The binder, an antibody Fv, covered a patch of helix and adjoining loop on an ArsR/SmtB family transcription factor from Corynebacterium. This surface mixed small and hydrophobic residues with several arginines.

Target: MRWNILRLCASRSRTQTELRATLGVSSSVLCRHIHILKRAGLVESTRWGRTRKVSTTPSAREMLERSLPLHDAHRT

Starting design: VH: EVQLVESGAEVKKPGSSVKVSCKASGGSFKEYYMTWVRQAPGQGLEWVGGFSPVLETANYAQKFQGRVTITADESTSTAYMELTSLTSEDTAVYYCARVDFEDGKLKDPWGQGTLVTVSS VL: DIQLTQSPSSLSASVGDRVTITCQASQDIGYDLNWYQQKPGKAPNLLIYDADILATGVPSRFRGSGSGTDFTFTISSLQPEDIATYYCQQVHSIPQTFGQGTRLEIK

Modelled complex:
């Protein structure tokens, strides 16, 4: 889940609506993963109308450039 | 423009299975969530399930759990919905739909629908 | 599962009228509501997502509003081509669900 969110947001910023719809998950599941990524300093969100636009941070982009994946097992 | 083309109408006997295909013309298949929605004659819309290519996972409505399988073949840009143990209550038009975003706006193409008739 | 209840189930209106349809969710779904138009023999067509955002190519006479549990769909000036059945859909939770539909006819 979280690795896929990072890859999607690295190509371009995406709204939480787009991420939820693209991943086919509930809003609560998406919000939980976004919250975890925000606390890890890997994504940030900004207001975009009534939703939020999610983008990768410099730290996350550097990590992705090194081809070092974030595995769910690392987080659990 | 992405177009979704579904397989042709089918007439089935109770207890049999049906597999409906949904082929996407153009665009990448890999990012877009695919859903299946059915509509019995004269009735409303009912969500059957969906498949996330990104997560490689499917979700199903509870009433179909154990009878439906939704899959995708990336190499042919084709999604499939298989429904087993058919009864007359499964007679419906089965639609596929895809969740596309273009310039940050949702674009939600639907297939033309596949009529599945279950009769003895 | 989240139940969506549309009101009214059917209505008749004249060309140029303002038409209002409501959708009530059985629990808070935030803004995660879509509106669809379906003409006889055709697939549904997305009009509105996120409660109030028009889909690409949808005329501005269509409008959505609301959040939480209470949602409204409005046609500001009814046109002859708007004869259809209209559905709300929640995408907040799995399984996704639809309202029962509202059939709109022209007088």
């Amino acid at each position: 889940m979280r690795w896929n969110i990072l890859r999607l947001c690295a190509s371009r910023s995406r709204t939480q609506t787009e991420l939820r719809a693209t991943l086919g998950v509930s809003s609560s599941v998406l919000c939980r993963h976004i919250h975890i990524l925000k606390r890890a300093g890997l994504v940030e969100s900004t207001r975009w109308g009534r939703t939020r636009k999610v983008s990768t941070t410099p730290s996350a982009r550097e990590m992705l450039e090194r081809s070092l994946p974030l595995h769910d097992a690392h987080r659990t | 423009e992405v177009q979704l083309v579904e397989s042709g109408a089918e007439v089935k006997k109770p207890g049999s299975s049906v597999k409906v295909s949904c082929k996407a013309s153009g665009g990448s298949f890999k990012e877009y969530y695919m859903t299946w929605v059915r509509q019995a004659p004269g009735q409303g819309l009912e969500w059957v399930g969906g498949f996330s290519p990104v997560l490689e996972t499917a979700n199903y409505a509870q009433k179909f759990q154990g009878r439906v399988t939704i899959t995708a073949d990336e190499s042919t840009s084709t999604a499939y919905m298989e429904l087993t143990s058919l009864t007359s209550e499964d007679t419906a038009v089965y639609y596929c739909a895809r969740v596309d975003f273009e310039d940050g706006k949702l674009k939600d193409p639907w297939g033309q629908g596949t009529l599945v008739t279950v009769s003895s | 599962d989240i139940q969506l209840t549309q009101s009214p189930s059917s209505l008749s209106a004249s060309v140029g009228d303002r038409v209002t349809i409501t959708c009530q969710a059985s629990q808070d779904i935030g803004y995660d509501l879509n509106w669809y138009q379906q003409k006889p023999g055709k697939a549904p067509n997305l009009l509105i997502y996120d409660a109030d955002i028009l889909a690409t190519g949808v005329p501005s006479r269509f409008r959505g509003s609301g959040s939480g549990t209470d949602f409204t769909f409005t046609i500001s000036s009814l046109q002859p081509e708007d004869i259809a059945t209209y559905y709300c859909q929640q995408v907040h939770s799995i399984p996704q669900t639809f309202g029962q539909g509202t059939r709109l006819e022209i007088k």

All structures were modelled, and their effects on binding were predicted rather than measured. Binder residues are labelled VH or VL and numbered sequentially along each chain; unlabelled residues are the target's. Each mutant was built on, and compared with, the best design so far, called the working design.

## Mutant 1

VH Tyr33→Glu/VL Tyr49→Asn replaced a ring lying against Thr22 and Gly24, and a framework residue without steady target contact. The pair was predicted to destabilize the complex greatly. No reliable pose emerged, but a carboxylate may suit that uncharged patch poorly.

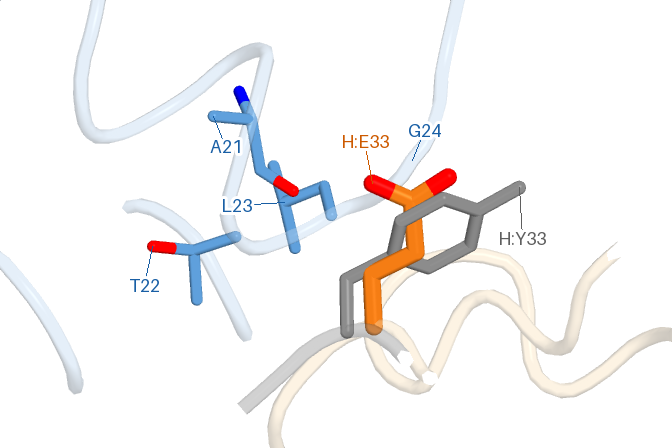
VH Tyr33→Glu, overlaid on the earlier pose near Thr22 and Gly24, with the old side chain gray, the new one orange and target residues blue. Throughout, dashed lines are the polar contacts of just the one model drawn; the discussion ignores those that don't recur across predictions.

## Mutant 2

VL Tyr49→Asn/VL His92→Gln repeated the framework replacement and changed a histidine that touched Ser27 and shared a backbone hydrogen bond with it. The prediction was a less stable complex. Its pose was uncertain, leaving the cause open.

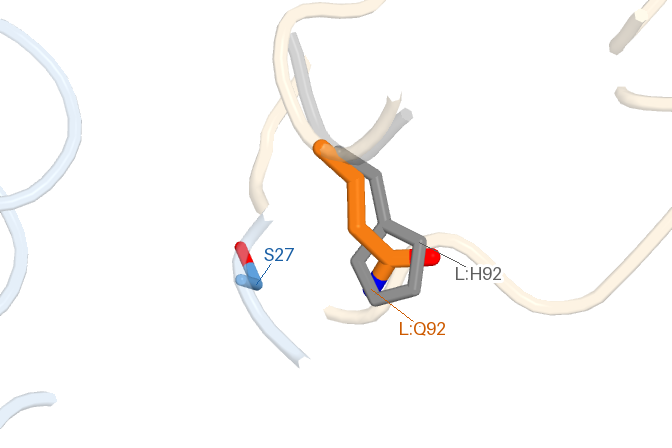
VL His92→Gln beside Ser27.

## Mutant 3

In VL Tyr31→Ala/VL Asp32→Thr, the tyrosine had rested on Arg50, while the aspartate had formed a salt bridge with Arg20 and a hydrogen bond with Ser27. Strong destabilization was predicted. The binder could not be placed reliably; losing the charge opposite Arg20 plausibly contributed.

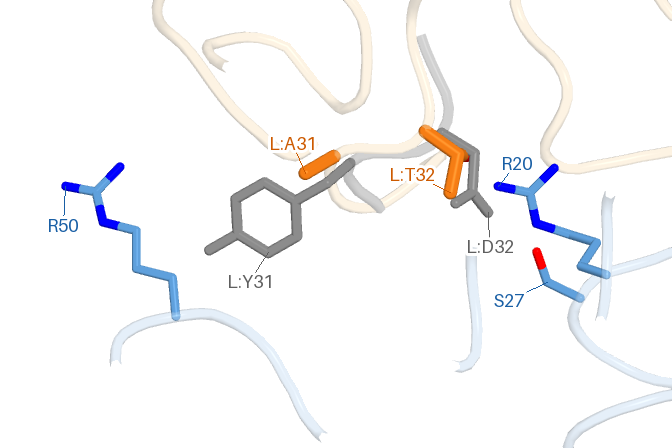
VL Tyr31→Ala/VL Asp32→Thr with Arg20, Ser27 and Arg50.

## Mutant 4

VH Tyr33→Leu/VH Ser52→Gly/VL Ile94→Val altered the ring over Thr22 and Gly24, a serine hydrogen-bonded to the Leu23 backbone, and an isoleucine grazing Gly24 and Ser26. These were predicted to destabilize the complex severely. No dependable pose resulted, though shrinking all three side chains may have left this stretch poorly covered.

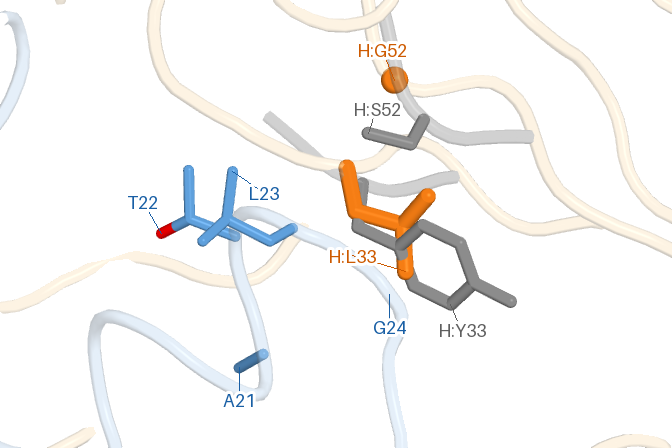
VH Tyr33→Leu/VH Ser52→Gly along Ala21 to Gly24.

## Mutant 5

VH Val54→Ile/VL Tyr31→Arg changed a valine against Asn4 and Leu23, and the tyrosine on Arg50. Together they were predicted to stabilize the complex, and both entered the working design. The isoleucine kept the valine's contacts and also reached Leu8, suggesting fuller hydrophobic packing. VL Arg31 lay against Arg50 despite their like charges, and its separate effect was unknown.

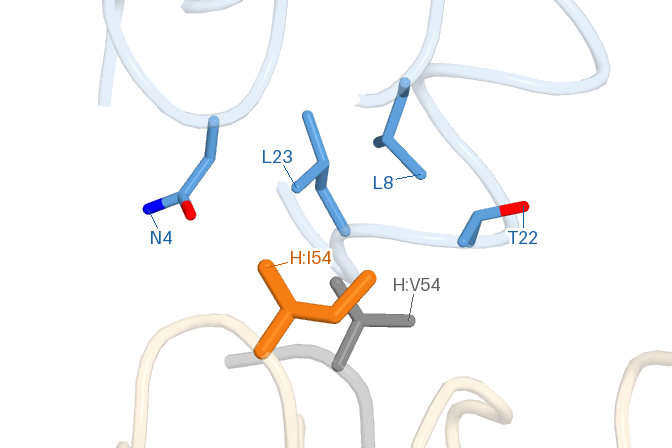
VH Val54→Ile among Asn4, Leu8 and Leu23.

## Mutant 6

VH Glu31→Asp/VL Tyr49→Ala shortened a glutamate that had paired with Arg14 at the start but now only brushed Thr22, and removed the framework ring. A large loss of stability was predicted. The pose was unresolved, and the sparse original contacts did not explain the loss.

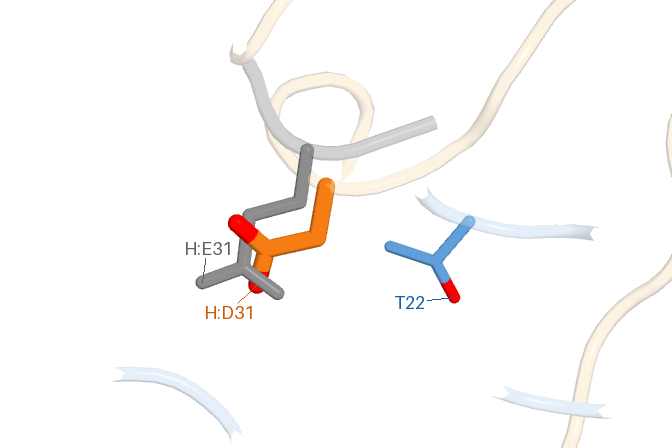
VH Glu31→Asp near Thr22.

## Mutant 7

VH Tyr33→Phe/VH Ser52→Phe/VL Ser93→Phe put phenylalanines at positions that had, respectively, covered Gly24, bonded to the Leu23 backbone and skimmed Ser26. The complex was predicted to be far less stable. No trustworthy pose was found; rings replacing small serines may have crowded the interface.

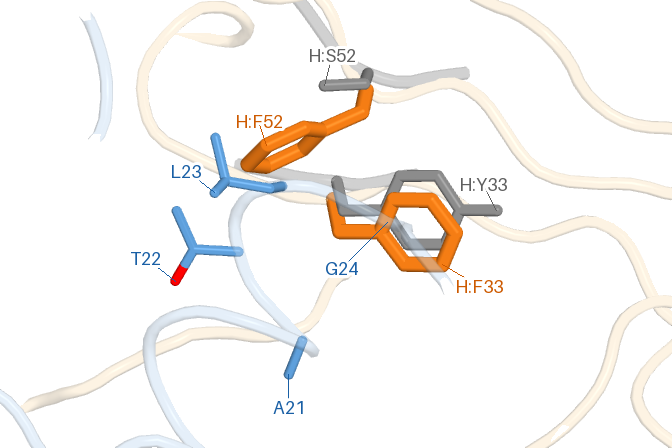
VH Tyr33→Phe/VH Ser52→Phe, overlaid on the earlier pose along Ala21 to Gly24.

## Mutant 8

VH Leu55→Arg/VH Val99→Ile replaced a leucine against Met1 and Leu23, and a valine on Ala21. Predicted stability was essentially unchanged, and neither replacement was kept. Both retained those contacts, and the arginine added Val25 and a hydrogen bond to the Leu23 backbone.

Elsewhere, VH Glu31 met Leu8 and paired with Arg14 but approached the like-charged Glu18. VH Ser52 and VH Ile54 lost their contacts with Leu23, and VL Asp32 lost its salt bridge. Gains and losses perhaps cancelled.

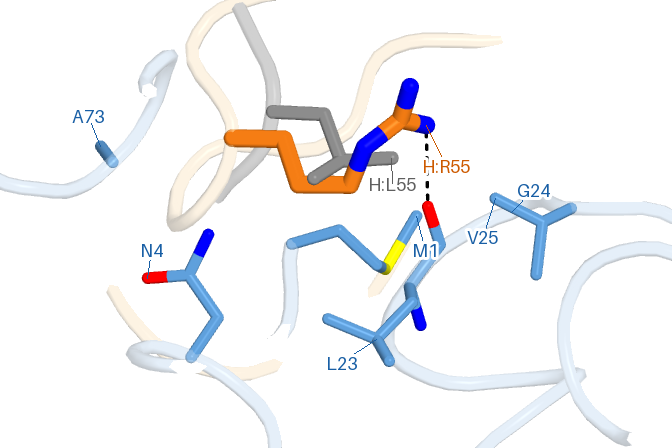
VH Leu55→Arg with Met1, Leu23 and Val25.

## Mutant 9

VL Asp50→His/VL His92→Lys changed an aspartate hydrogen-bonded to Thr17 and the histidine on Ser27. This combination was predicted to destabilize the complex sharply. Its placement was uncertain, but a more positive binder might be unwelcome on this arginine-rich surface.

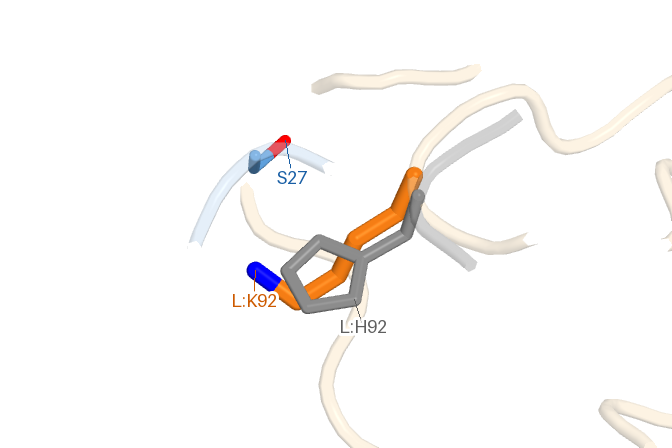
VL His92→Lys beside Ser27.

## Mutant 10

VH Ile54→Val/VH Phe101→Val reversed the earlier replacement by Asn4, Leu8 and Leu23, and removed a ring spanning Thr17, Glu18 and Ala21. Destabilization was predicted. VH Val54 no longer reached Leu8, and VH Val101 touched only Glu18. The thinner packing probably outweighed a new backbone hydrogen bond between VH Tyr33 and Thr22.

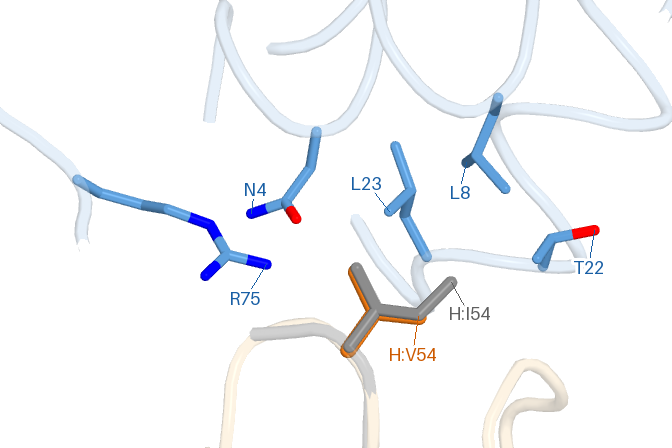
VH Ile54→Val with Asn4, Leu8 and Leu23.

## Mutant 11

VH Leu55→Met/VH Phe101→Val/VL Asp32→Phe altered the leucine by Met1 and Leu23, the ring across Thr17, Glu18 and Ala21, and the partner of Arg20 and Ser27. Predicted stability fell steeply. The pose remained doubtful, although phenylalanine could not have supplied the aspartate's salt bridge.

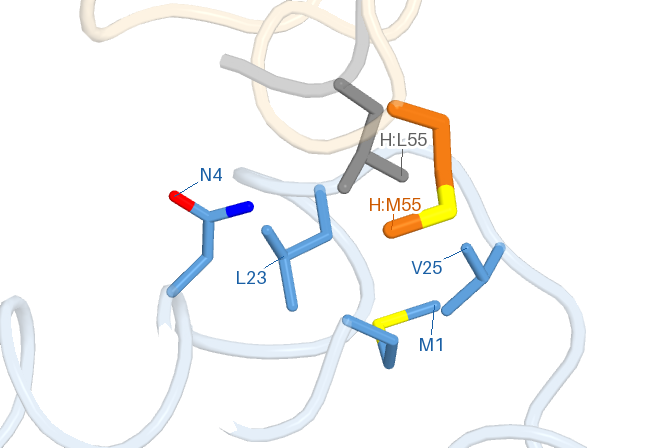
VH Leu55→Met, overlaid on the earlier pose near Met1 and Leu23.

## Mutant 12

VH Ile54→Leu/VH Phe101→Met exchanged the residues contacting Asn4, Leu8 and Leu23, and Thr17, Glu18 and Ala21, for other hydrophobes. They were predicted to destabilize the complex heavily. With no reliable pose, one could only infer that shape mattered at one or both sites.

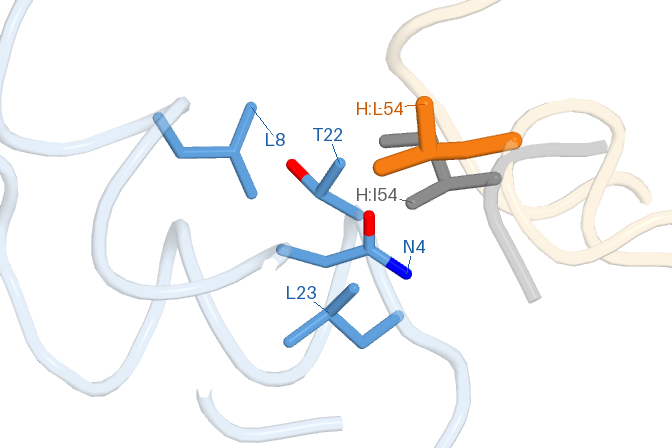
VH Ile54→Leu among Asn4, Leu8 and Leu23.

## Mutant 13

VH Leu55→Met/VH Asn59→Ser/VH Phe101→Leu changed the leucine on Met1 and Leu23, an asparagine just reaching Gly24, and the ring over Thr17, Glu18 and Ala21. A much less stable complex was predicted, without a credible pose. Loss of the flat ring was again a possible cause.

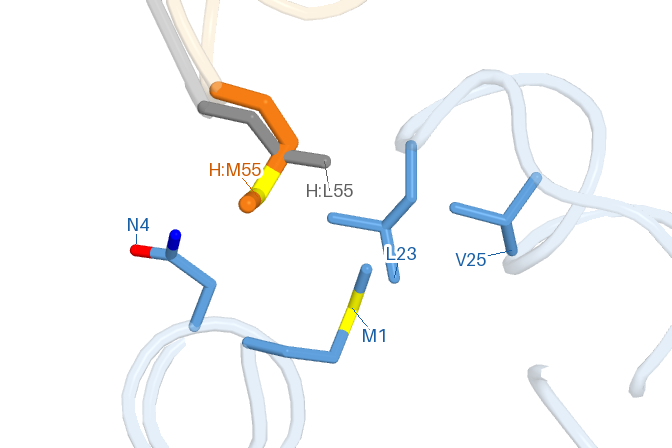
VH Leu55→Met near Met1 and Leu23.

## Mutant 14

VH Tyr33→Asn/VH Phe101→Val/VL Asp32→Glu removed the rings on Gly24 and on Thr17, Glu18 and Ala21, and lengthened the acid facing Arg20 and Ser27. The set was predicted to destabilize the complex greatly. The glutamate preserved both polar interactions, and the asparagine touched Gly24 and formed a backbone hydrogen bond with Thr22. The valine reached only Glu18, so reduced aromatic coverage may have been responsible.

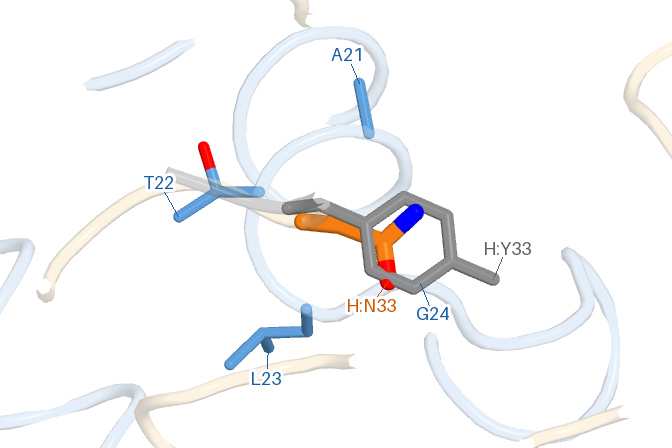
VH Tyr33→Asn near Thr22 and Gly24.

## Mutant 15

VH Tyr33→Pro/VL Asp32→Glu again replaced the ring on Gly24 and the acid bound to Arg20 and Ser27. Pronounced destabilization was predicted. The proline contacted Ala21 and Thr22 instead of Gly24, and VH Tyr32 met Thr22. The glutamate kept both bonds and also leaned on Arg20. Proline may have distorted its loop, though a cost from the longer acid could not be excluded.

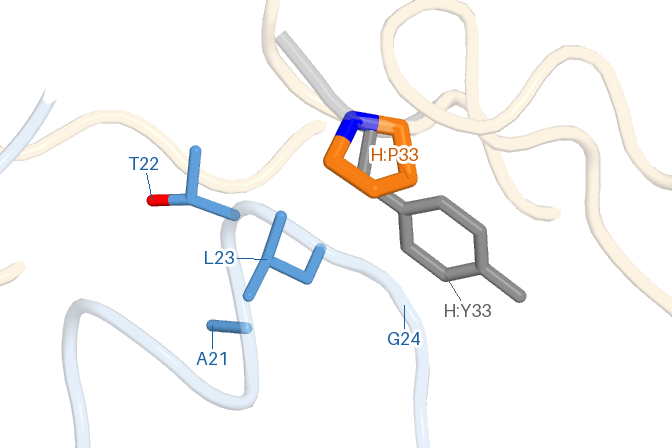
VH Tyr33→Pro along Ala21 to Gly24.

## Mutant 16

VH Glu31→Tyr/VH Tyr33→Lys/VH Phe101→Leu changed the glutamate brushing Thr22, the ring on Gly24, and the ring across Thr17, Glu18 and Ala21. The complex was predicted to lose much of its stability. No convincing pose emerged; losing both rings and gaining positive charge could each have contributed.

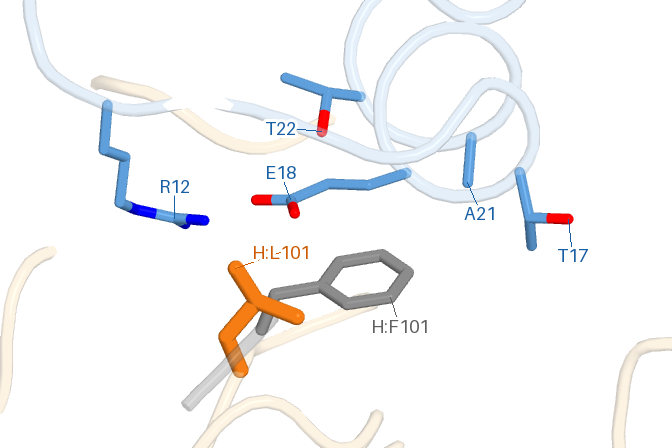
VH Phe101→Leu, overlaid on the earlier pose near Thr17, Glu18 and Ala21.

## Mutant 17

In VH Met34→Asp/VL Ser93→Asp/VL Gln96→Arg, only the serine had any steady target contact, a light one with Ser26. The three were predicted to stabilize the complex and were kept. VL Arg96 hydrogen-bonded to the backbones of Arg20 and Val25, plausibly offsetting its proximity to Arg20's charge. VH Asp34 made no steady contact, and VL Asp93 still only grazed Ser26. VH Glu31 gained Leu8 and the Arg14 salt bridge, while VH Ser52 lost its bond to Leu23. No single replacement could be credited.

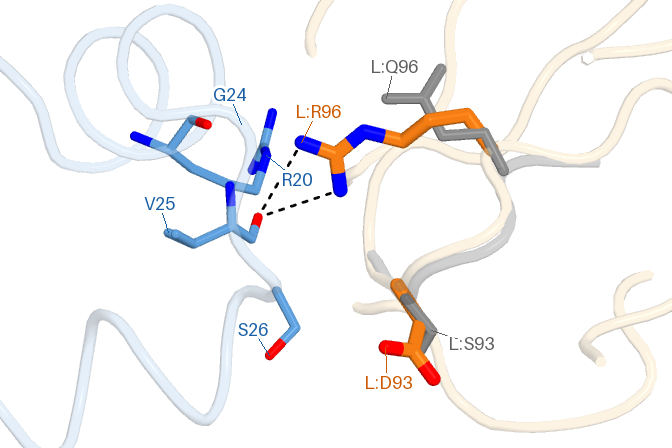
VL Ser93→Asp/VL Gln96→Arg with Arg20, Val25 and Ser26.

## What the target wants

Mutant 17, which also carried VH Val54→Ile/VL Tyr31→Arg, was the best design overall. Its complex was predicted to be far more stable than the starting one, with moderate confidence in the modelled interface.

Final design: VH: EVQLVESGAEVKKPGSSVKVSCKASGGSFKEYYDTWVRQAPGQGLEWVGGFSPILETANYAQKFQGRVTITADESTSTAYMELTSLTSEDTAVYYCARVDFEDGKLKDPWGQGTLVTVSS VL: DIQLTQSPSSLSASVGDRVTITCQASQDIGRDLNWYQQKPGKAPNLLIYDADILATGVPSRFRGSGSGTDFTFTISSLQPEDIATYYCQQVHDIPRTFGQGTRLEIK

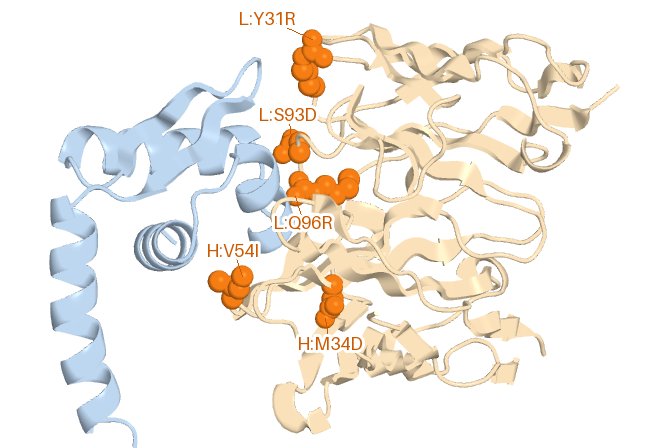
The final complex, with the target pale blue, the binder pale orange and side chains differing from the start as orange spheres.

Because replacements always came in groups, these preferences are inferences. The predictions favored aromatic rings at VH Tyr33, over Thr22 and Gly24, and VH Phe101, over Glu18 and Ala21. They favored branched hydrophobes at VH Ile54 and VH Leu55, against Met1, Asn4, Leu8 and Leu23, and at VH Val99, against Ala21. Arginine at VH 55 with isoleucine at VH 99 was tolerated.

The favored design also set acids opposite the target's arginines: VH Glu31 at Arg14, VL Asp32 at Arg20 and VL Asp52 at Arg50. VL Asp50 held Thr17, VL His92 held Ser27, and VL Arg96 supplied hydrogen bond donors to the target's backbone.

The predictions argued against combinations that replaced VH Tyr33, VH Phe101, VL Asp32 or VL His92, even conservatively. Framework VL Tyr49 also seemed worth preserving, since every mutant lacking it was predicted to destabilize the complex.